# Designing a minibinder against a Bacillota ferredoxin-type protein

The target was a 2Fe-2S ferredoxin-type domain-containing protein from Bacillota.

Target sequence: MVAVAELTVLRSIIYLSVRAGSPEEATEKAIHVFRTFLGHLYELGVGVRGLRVDMEEPQPVKDAEGVWLFIGHMRAEVPDTIRAPGATNPVDAWRHLVKDSWVRVTREFEAEVWRQRSYVTLTRPAIPGEDQAQEEKPAEPKRLIPITVTLKGQTHHLEIPESETLLDGVLDKGLPMKFNCKAGVCDECQIRVIKGMENLPPPNEAEHNMLGDKIKQGYRLSCQISAKGPVEFEQN

Starting binder: KRRWRMEIEPDGSWNLAFSRGNEVLVEVREDGDDTTLVVTFRGETVRYKVTPDQDPVTEASRIVGQYADRLQ

Here is the predicted structure of the unmutated complex.
Amino acid sequence: MVAVAELTVLRSIIYLSVRAGSPEEATEKAIHVFRTFLGHLYELGVGVRGLRVDMEEPQPVKDAEGVWLFIGHMRAEVPDTIRAPGATNPVDAWRHLVKDSWVRVTREFEAEVWRQRSYVTLTRPAIPGEDQAQEEKPAEPKRLIPITVTLKGQTHHLEIPESETLLDGVLDKGLPMKFNCKAGVCDECQIRVIKGMENLPPPNEAEHNMLGDKIKQGYRLSCQISAKGPVEFEQN
Amino acid sequence: KRRWRMEIEPDGSWNLAFSRGNEVLVEVREDGDDTTLVVTFRGETVRYKVTPDQDPVTEASRIVGQYADRLQ
């Protein structure tokens, strides 16, 4: 694989409140809302990949009987060729498309959706024009794992969510890890673990298939593993 | 601590995974007109076909609840 589209991982923090008689009913409604929302994003966003939402159990809304709040995250791989009317750069274009998709969805689900807000976040330093003002976001609870990663001879100390793969966690910090498939069918995301192998799951079938004896040398597929504790690794 | 993850492909196919801790995962697989629920419970996998008159989101939620009850 010589050429790969120039993609930036963009995340959003999402707050969605729905009307429902129970948390189970609320979850069903929210899943339908998100399925439609992501579908619209693919229709609007040429070249977008990797649309994913992760949501936690809903919370009742204070002073709003029968309303349930979902807090969570969306992840998208957005090409630098993304366009939207009136946008001046790819991040601005993506913000416009996310907003447009929510406008459609909120109208389609008017009976179900009580309120919706979302904020596109950057995991790298902003390029001029990308740091448009946003409303202050509520702090979210996180379980963060200390990670030390060396890329092209530069060492970075970061904290990533326990539930993220090492690859996605590093990419979300705006750092240039190599990858391609993310599915364990190539070896582009391979890393060498220096410390903390005991904090990683045992090698899976995909890792055995792609790495073979390199596993004995400490190699793993960063797209296939999440850390339960501190880990140090490198990618050359 | 019940969580769910949704992934959608550009062609409209999608996966939905419910999880509760590391013991129950229900995945909704759509491939064309066929819909299958793939349930992983304590390392074992069972598949359920969703009929055209069933809502796959509703069925996935019901099945997660049934498997969660079996953990008690």

All structures here were modeled, and every effect on binding is a prediction drawn from them, not a measurement.

## The first strand and the helix

Round 1 introduced R5V+T58H, and predicted affinity increased. On the binder's first strand, Val5 still packed against target Arg52 and Asp54, shedding both a like-charge approach to the former and a salt bridge to the latter. In the helix, His58 kept threonine's hydrogen bond to target Glu28. Binder Arg2 and Arg3 gained salt bridges, which may have helped. Both mutations were carried forward.

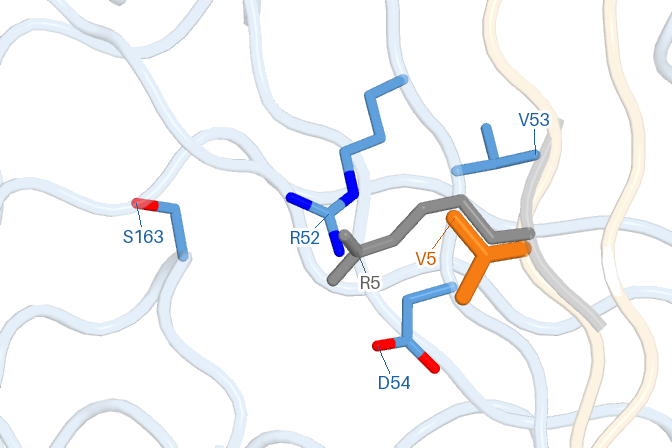
R5V beside target Arg52 and Asp54, with the old side chain gray, the new one orange and target residues blue. Here and below, any dashes link polar atoms that lie close in one sampled model; a bond that most other predictions lack is treated as absent in the text.

Round 2 applied V5R+E9Y, and computed binding went up. The restored Arg5 lay near target Arg52 again but formed salt bridges with Asp54 and Asp172. Binder Glu9 had only grazed target Tyr42, whereas Tyr9 packed along the target loop from Glu135 to Pro138. A neutral ring plausibly suited that partly acidic loop better than a carboxylate, though neither mutation was tested alone. This became the best design so far.

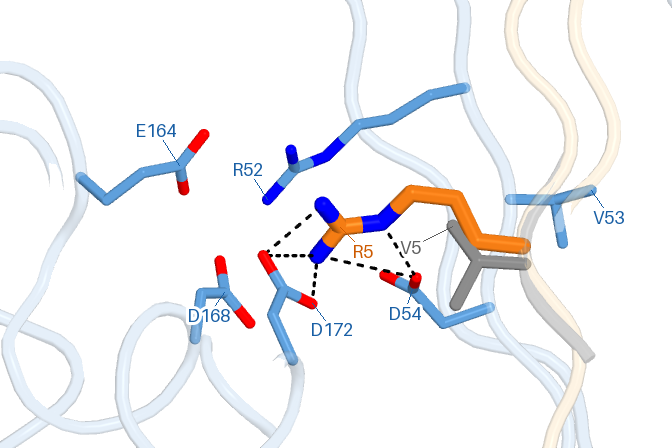
V5R with target Arg52, Asp54, Glu164, Asp168 and Asp172.

With E7D+P10E in round 3, predicted affinity fell. Binder Asp7 preserved the salt bridge to target Arg52. Just past the strand, Glu10 traded proline's packing on target Tyr42 and Glu135 for a backbone hydrogen bond to Tyr42 and a salt bridge to Arg49, while binder Ile8 lost its own bond to Tyr42. The new charge pair apparently did not compensate, and both mutations were dropped.

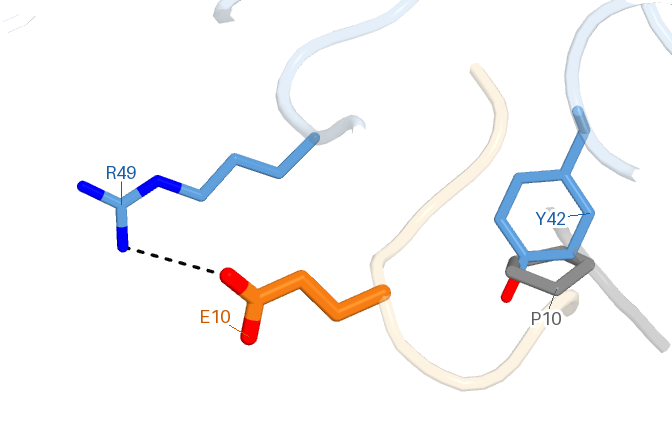
P10E with target Tyr42 and Arg49.

## The second strand and the helix

Round 4 tried W14F+H58A, which was predicted to bind more weakly and was set aside. Binder Phe14 packed on target Arg35 as tryptophan had, but the backbone hydrogen bond to Lys137 disappeared. Ala58, short and unable to hydrogen-bond through its side chain, scarcely reached target Glu28. Either loss could have mattered.

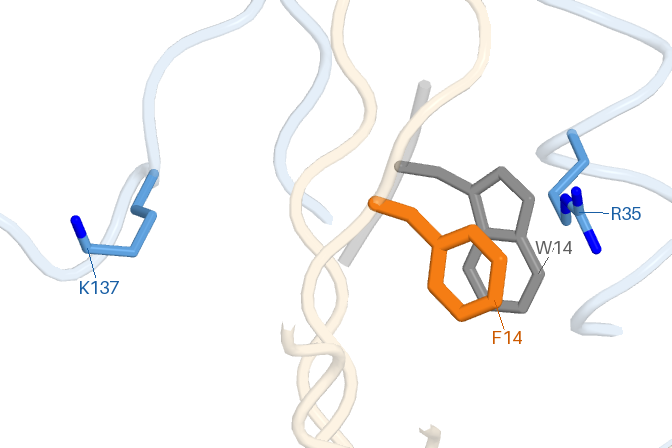
W14F with target Arg35 and Lys137.

In round 5, L16M+F18W sent computed binding sharply down. Both second-strand residues still touched target Ile31, but Trp18 lacked phenylalanine's contact with Thr27, and binder Trp4 lost Ala30. These modest changes hardly explained so large a drop, though a bulkier ring and a more flexible chain may have fitted poorly against the target helix. Leu16 and Phe18 stayed.

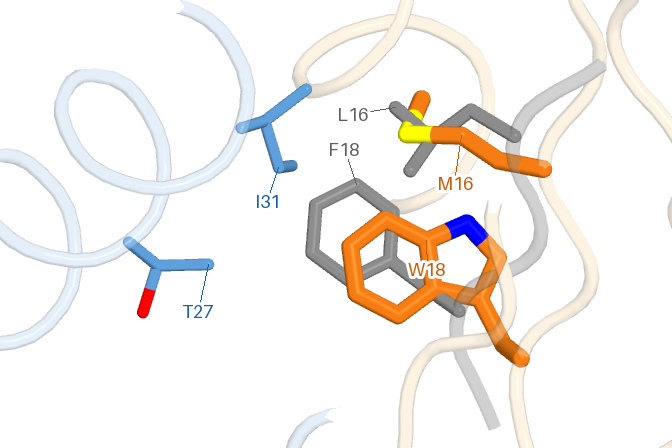
L16M+F18W with target Thr27 and Ile31.

Round 6 brought R3I+S61E, and predicted affinity decreased. Binder Arg3 had formed a salt bridge with target Glu56 and packed on Leu171, while isoleucine only brushed Met55 and Glu56. Binder Glu61 gained packing on target Glu24 and Thr27 but replaced serine's hydrogen bond to Glu28 with a like-charge approach. Both mutations seemed ill suited to their acidic surroundings, and neither was kept.

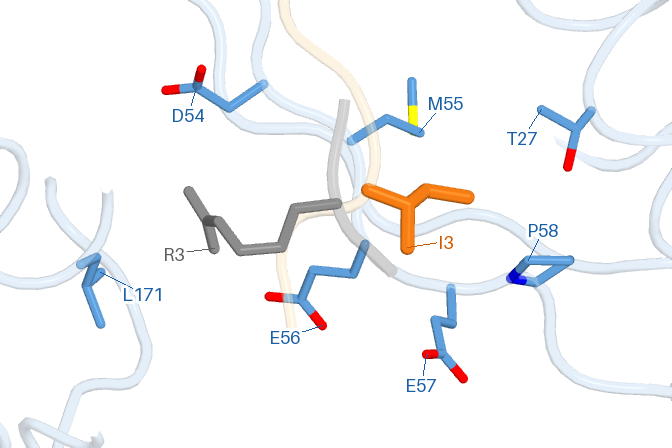
R3I with target Met55, Glu56 and Leu171.

## The strand ends and loops

The R2N+P10L design of round 7 was less likely to bind, by the model, and was discarded. Binder Asn2 retained the backbone pairing with target Glu57 and added packing there. Leu10 touched target Arg49 instead of Tyr42 and Glu135, and binder Ile8 again lost its hydrogen bond to Tyr42. As in round 3, this suggested that proline's rigid ring helped position the end of the strand.

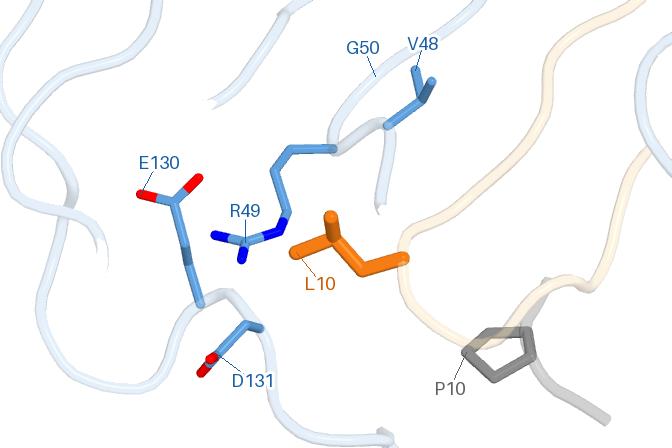
P10L with target Val48, Arg49 and Gly50.

Round 8 tested S13K+G21N, and predicted affinity fell steeply. Binder Ser13 had barely met target Lys137, and Lys13 gained a salt bridge to Glu136. Asn21, like the loop glycine before it, only skimmed the target near Gly174. Despite further new salt bridges, binder Arg2 lost its backbone pairing with target Glu57, and Trp4 and Phe18 lost some packing. Removing glycine may have strained the loop, and the pair was not retained.

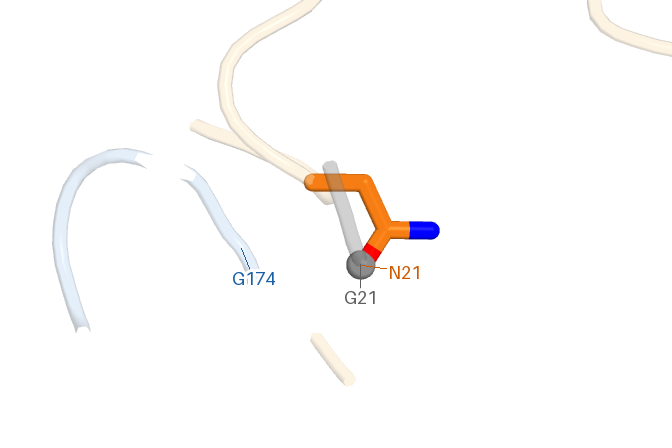
G21N with target Gly174.

For Y9D+H58A in round 9, the prediction was much weaker binding. Binder Asp9 gave up all of tyrosine's packing on the target's Glu135 to Pro138 loop, and Ala58 again lost the bond to Glu28. Binder Arg5 and Glu7 also lost salt bridges to target Asp172 and Arg52. The drop exceeded that of round 4, which shared H58A, hinting that the ring at position 9 mattered. Both mutations were abandoned.

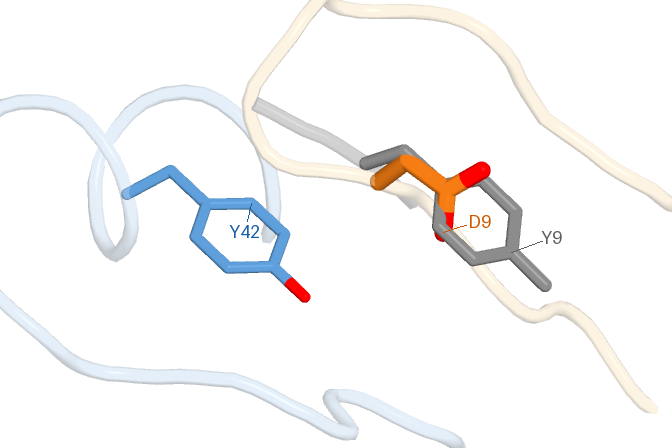
Y9D with target Tyr42.

Round 10 made R2Q+E23Q, and predicted affinity rose. Binder Gln2 kept the backbone pairing with target Glu57, which requires no particular side chain. Position 23, on the third strand, had no lasting target contact before or after. Binder Lys1 gained packing on Glu57, but the contacts offered little further explanation. This became the best design so far.

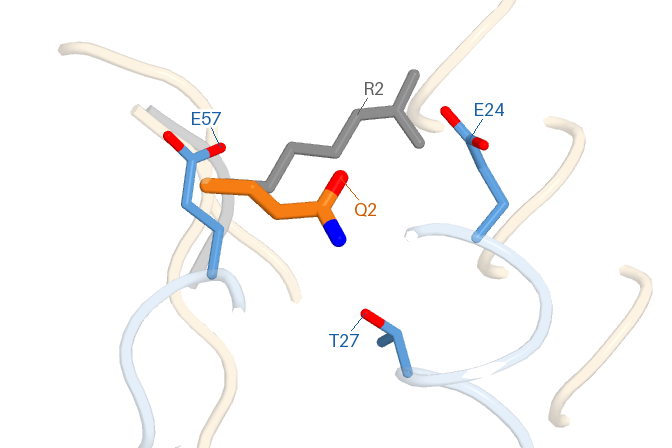
R2Q with target Glu24, Thr27 and Glu57.

After K1R+P10D in round 11, computed binding went far down. Binder Arg1 still packed on target Glu57 but lacked lysine's salt bridge to Glu56. Asp10 made a backbone hydrogen bond to target Tyr42 while losing proline's packing on Tyr42, Gln134 and Glu135, and neighboring Tyr9 lost Glu135 too. This again pointed to proline as support for the loop contact, and neither mutation was adopted.

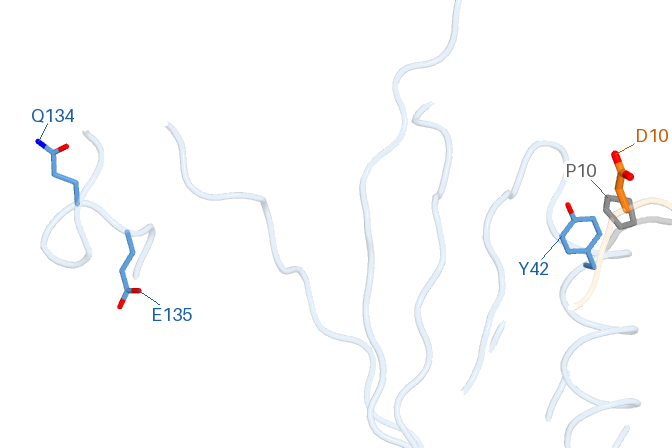
P10D with target Tyr42, Gln134 and Glu135.

Round 12 combined Y9M+P10D, and predicted affinity decreased greatly. Both binder positions lost their packing on the target loop, leaving a faint touch from Met9 and a backbone hydrogen bond from Asp10, each to Tyr42. The binder shifted on the target, and Gln2 came unpaired from target Glu57. Losing both rings probably unseated this end of the strand, and the design went no further.

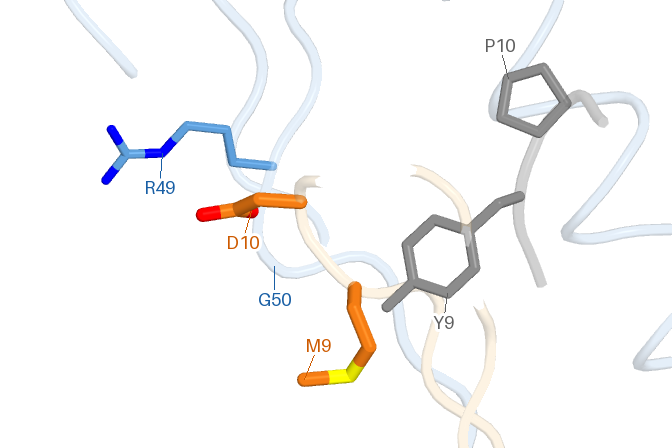
Y9M+P10D with target Arg49 and Gly50.

## The helix and the central strands

Round 13's A60T+G65A was predicted to bind more weakly and was not carried forward. Neither helix position held a steady target contact, before or after. Binder Lys1 lost target Glu56 and Glu57, and Trp4 exchanged Ala30 for Thr27. Any effect was presumably indirect, perhaps through larger side chains altering the binder's own packing.

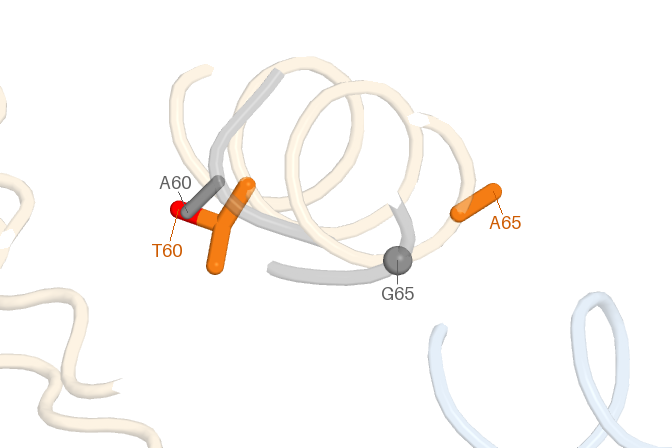
A60T+G65A, with no target residue near enough to draw.

In round 14, W4Y+G65A lowered predicted affinity. Binder Trp4 had packed among target Ala30, Ile31, Phe34, Val53 and Met55. Tyr4 kept Ile31 and Met55, including the backbone pairing, but traded the others for Thr27 and Glu56. The smaller, more polar ring likely filled this hydrophobic patch less well, although Ala65, still away from the target, may have contributed. Both were dropped.

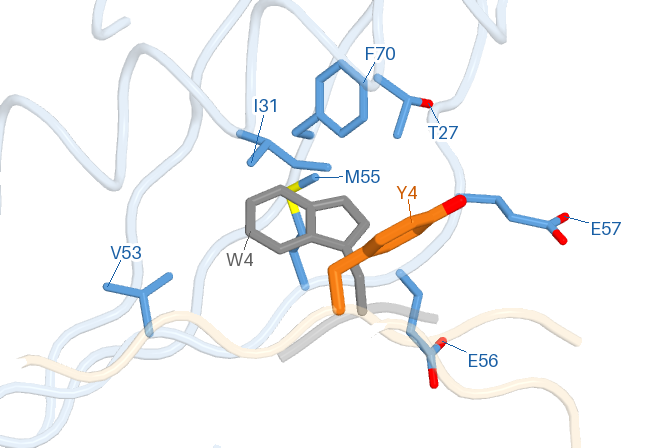
W4Y with target Thr27, Ile31, Val53 and Met55.

Round 15 paired W4Y+N15L, and the design was far less likely to bind, by the model. Binder Tyr4 again missed target Ala30, Phe34 and Val53. On the second strand, Asn15 had hydrogen-bonded to target Lys137, whereas nonpolar Leu15 made no lasting contact. That extra loss may explain the steeper decline than in round 14. Neither mutation was kept.

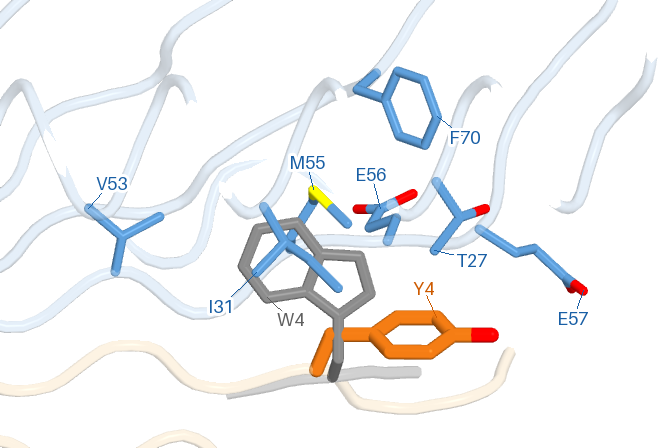
W4Y with target Ile31, Met55, Glu56 and Phe70.

## The whole interface

The best design overall came from round 10 and differed from the start by R2Q+E9Y+E23Q+T58H. It was predicted to bind much more tightly than the starting binder, with a confidently modeled interface.

Final binder: KQRWRMEIYPDGSWNLAFSRGNQVLVEVREDGDDTTLVVTFRGETVRYKVTPDQDPVHEASRIVGQYADRLQ

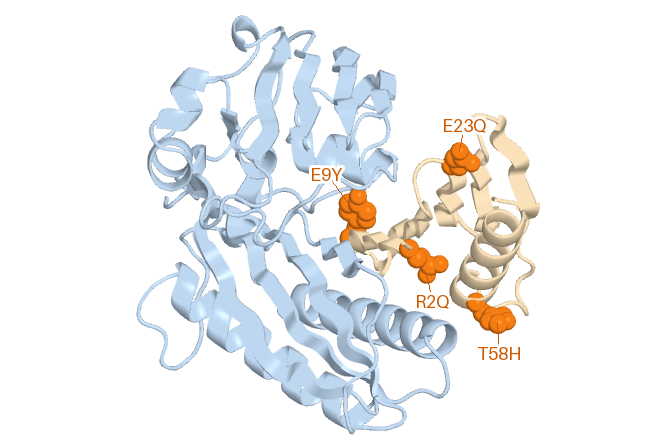
The final complex, with the target pale blue, the binder pale orange and side chains that differ from the start as orange spheres.

Because mutations came in pairs, preferences at single positions remained inferences. The predictions favored a first strand whose backbone at positions 2, 4, 6 and 8 paired with target Glu57, Met55, Val53 and Leu51. Hydrophobic binder residues covered the adjacent target helix: a large Trp4 at Ala30, Ile31 and Phe34, Ile8 at Leu38 and Tyr42, Trp14 at Arg35, and Leu16 and Phe18 at Ile31.

Around them, the favored design placed positive Lys1 and Arg3 by target Glu56, Arg5 by Asp54 and Asp172, and acidic Glu7 by Arg52. Binder His58 and Ser61 offered hydrogen bonds to target Glu28. The target loop from Gln134 to Pro138 was best met by aromatic Tyr9, rigid Pro10 and polar Asn15.

The predictions argued against replacing the binder's rings at positions 4, 9 and 10, altering the Leu16 and Phe18 pair, shortening residue 58 to alanine, placing an acid near target Glu28, or enlarging Gly21 or Gly65. New salt bridges did not rescue designs that lost packing or backbone bonds.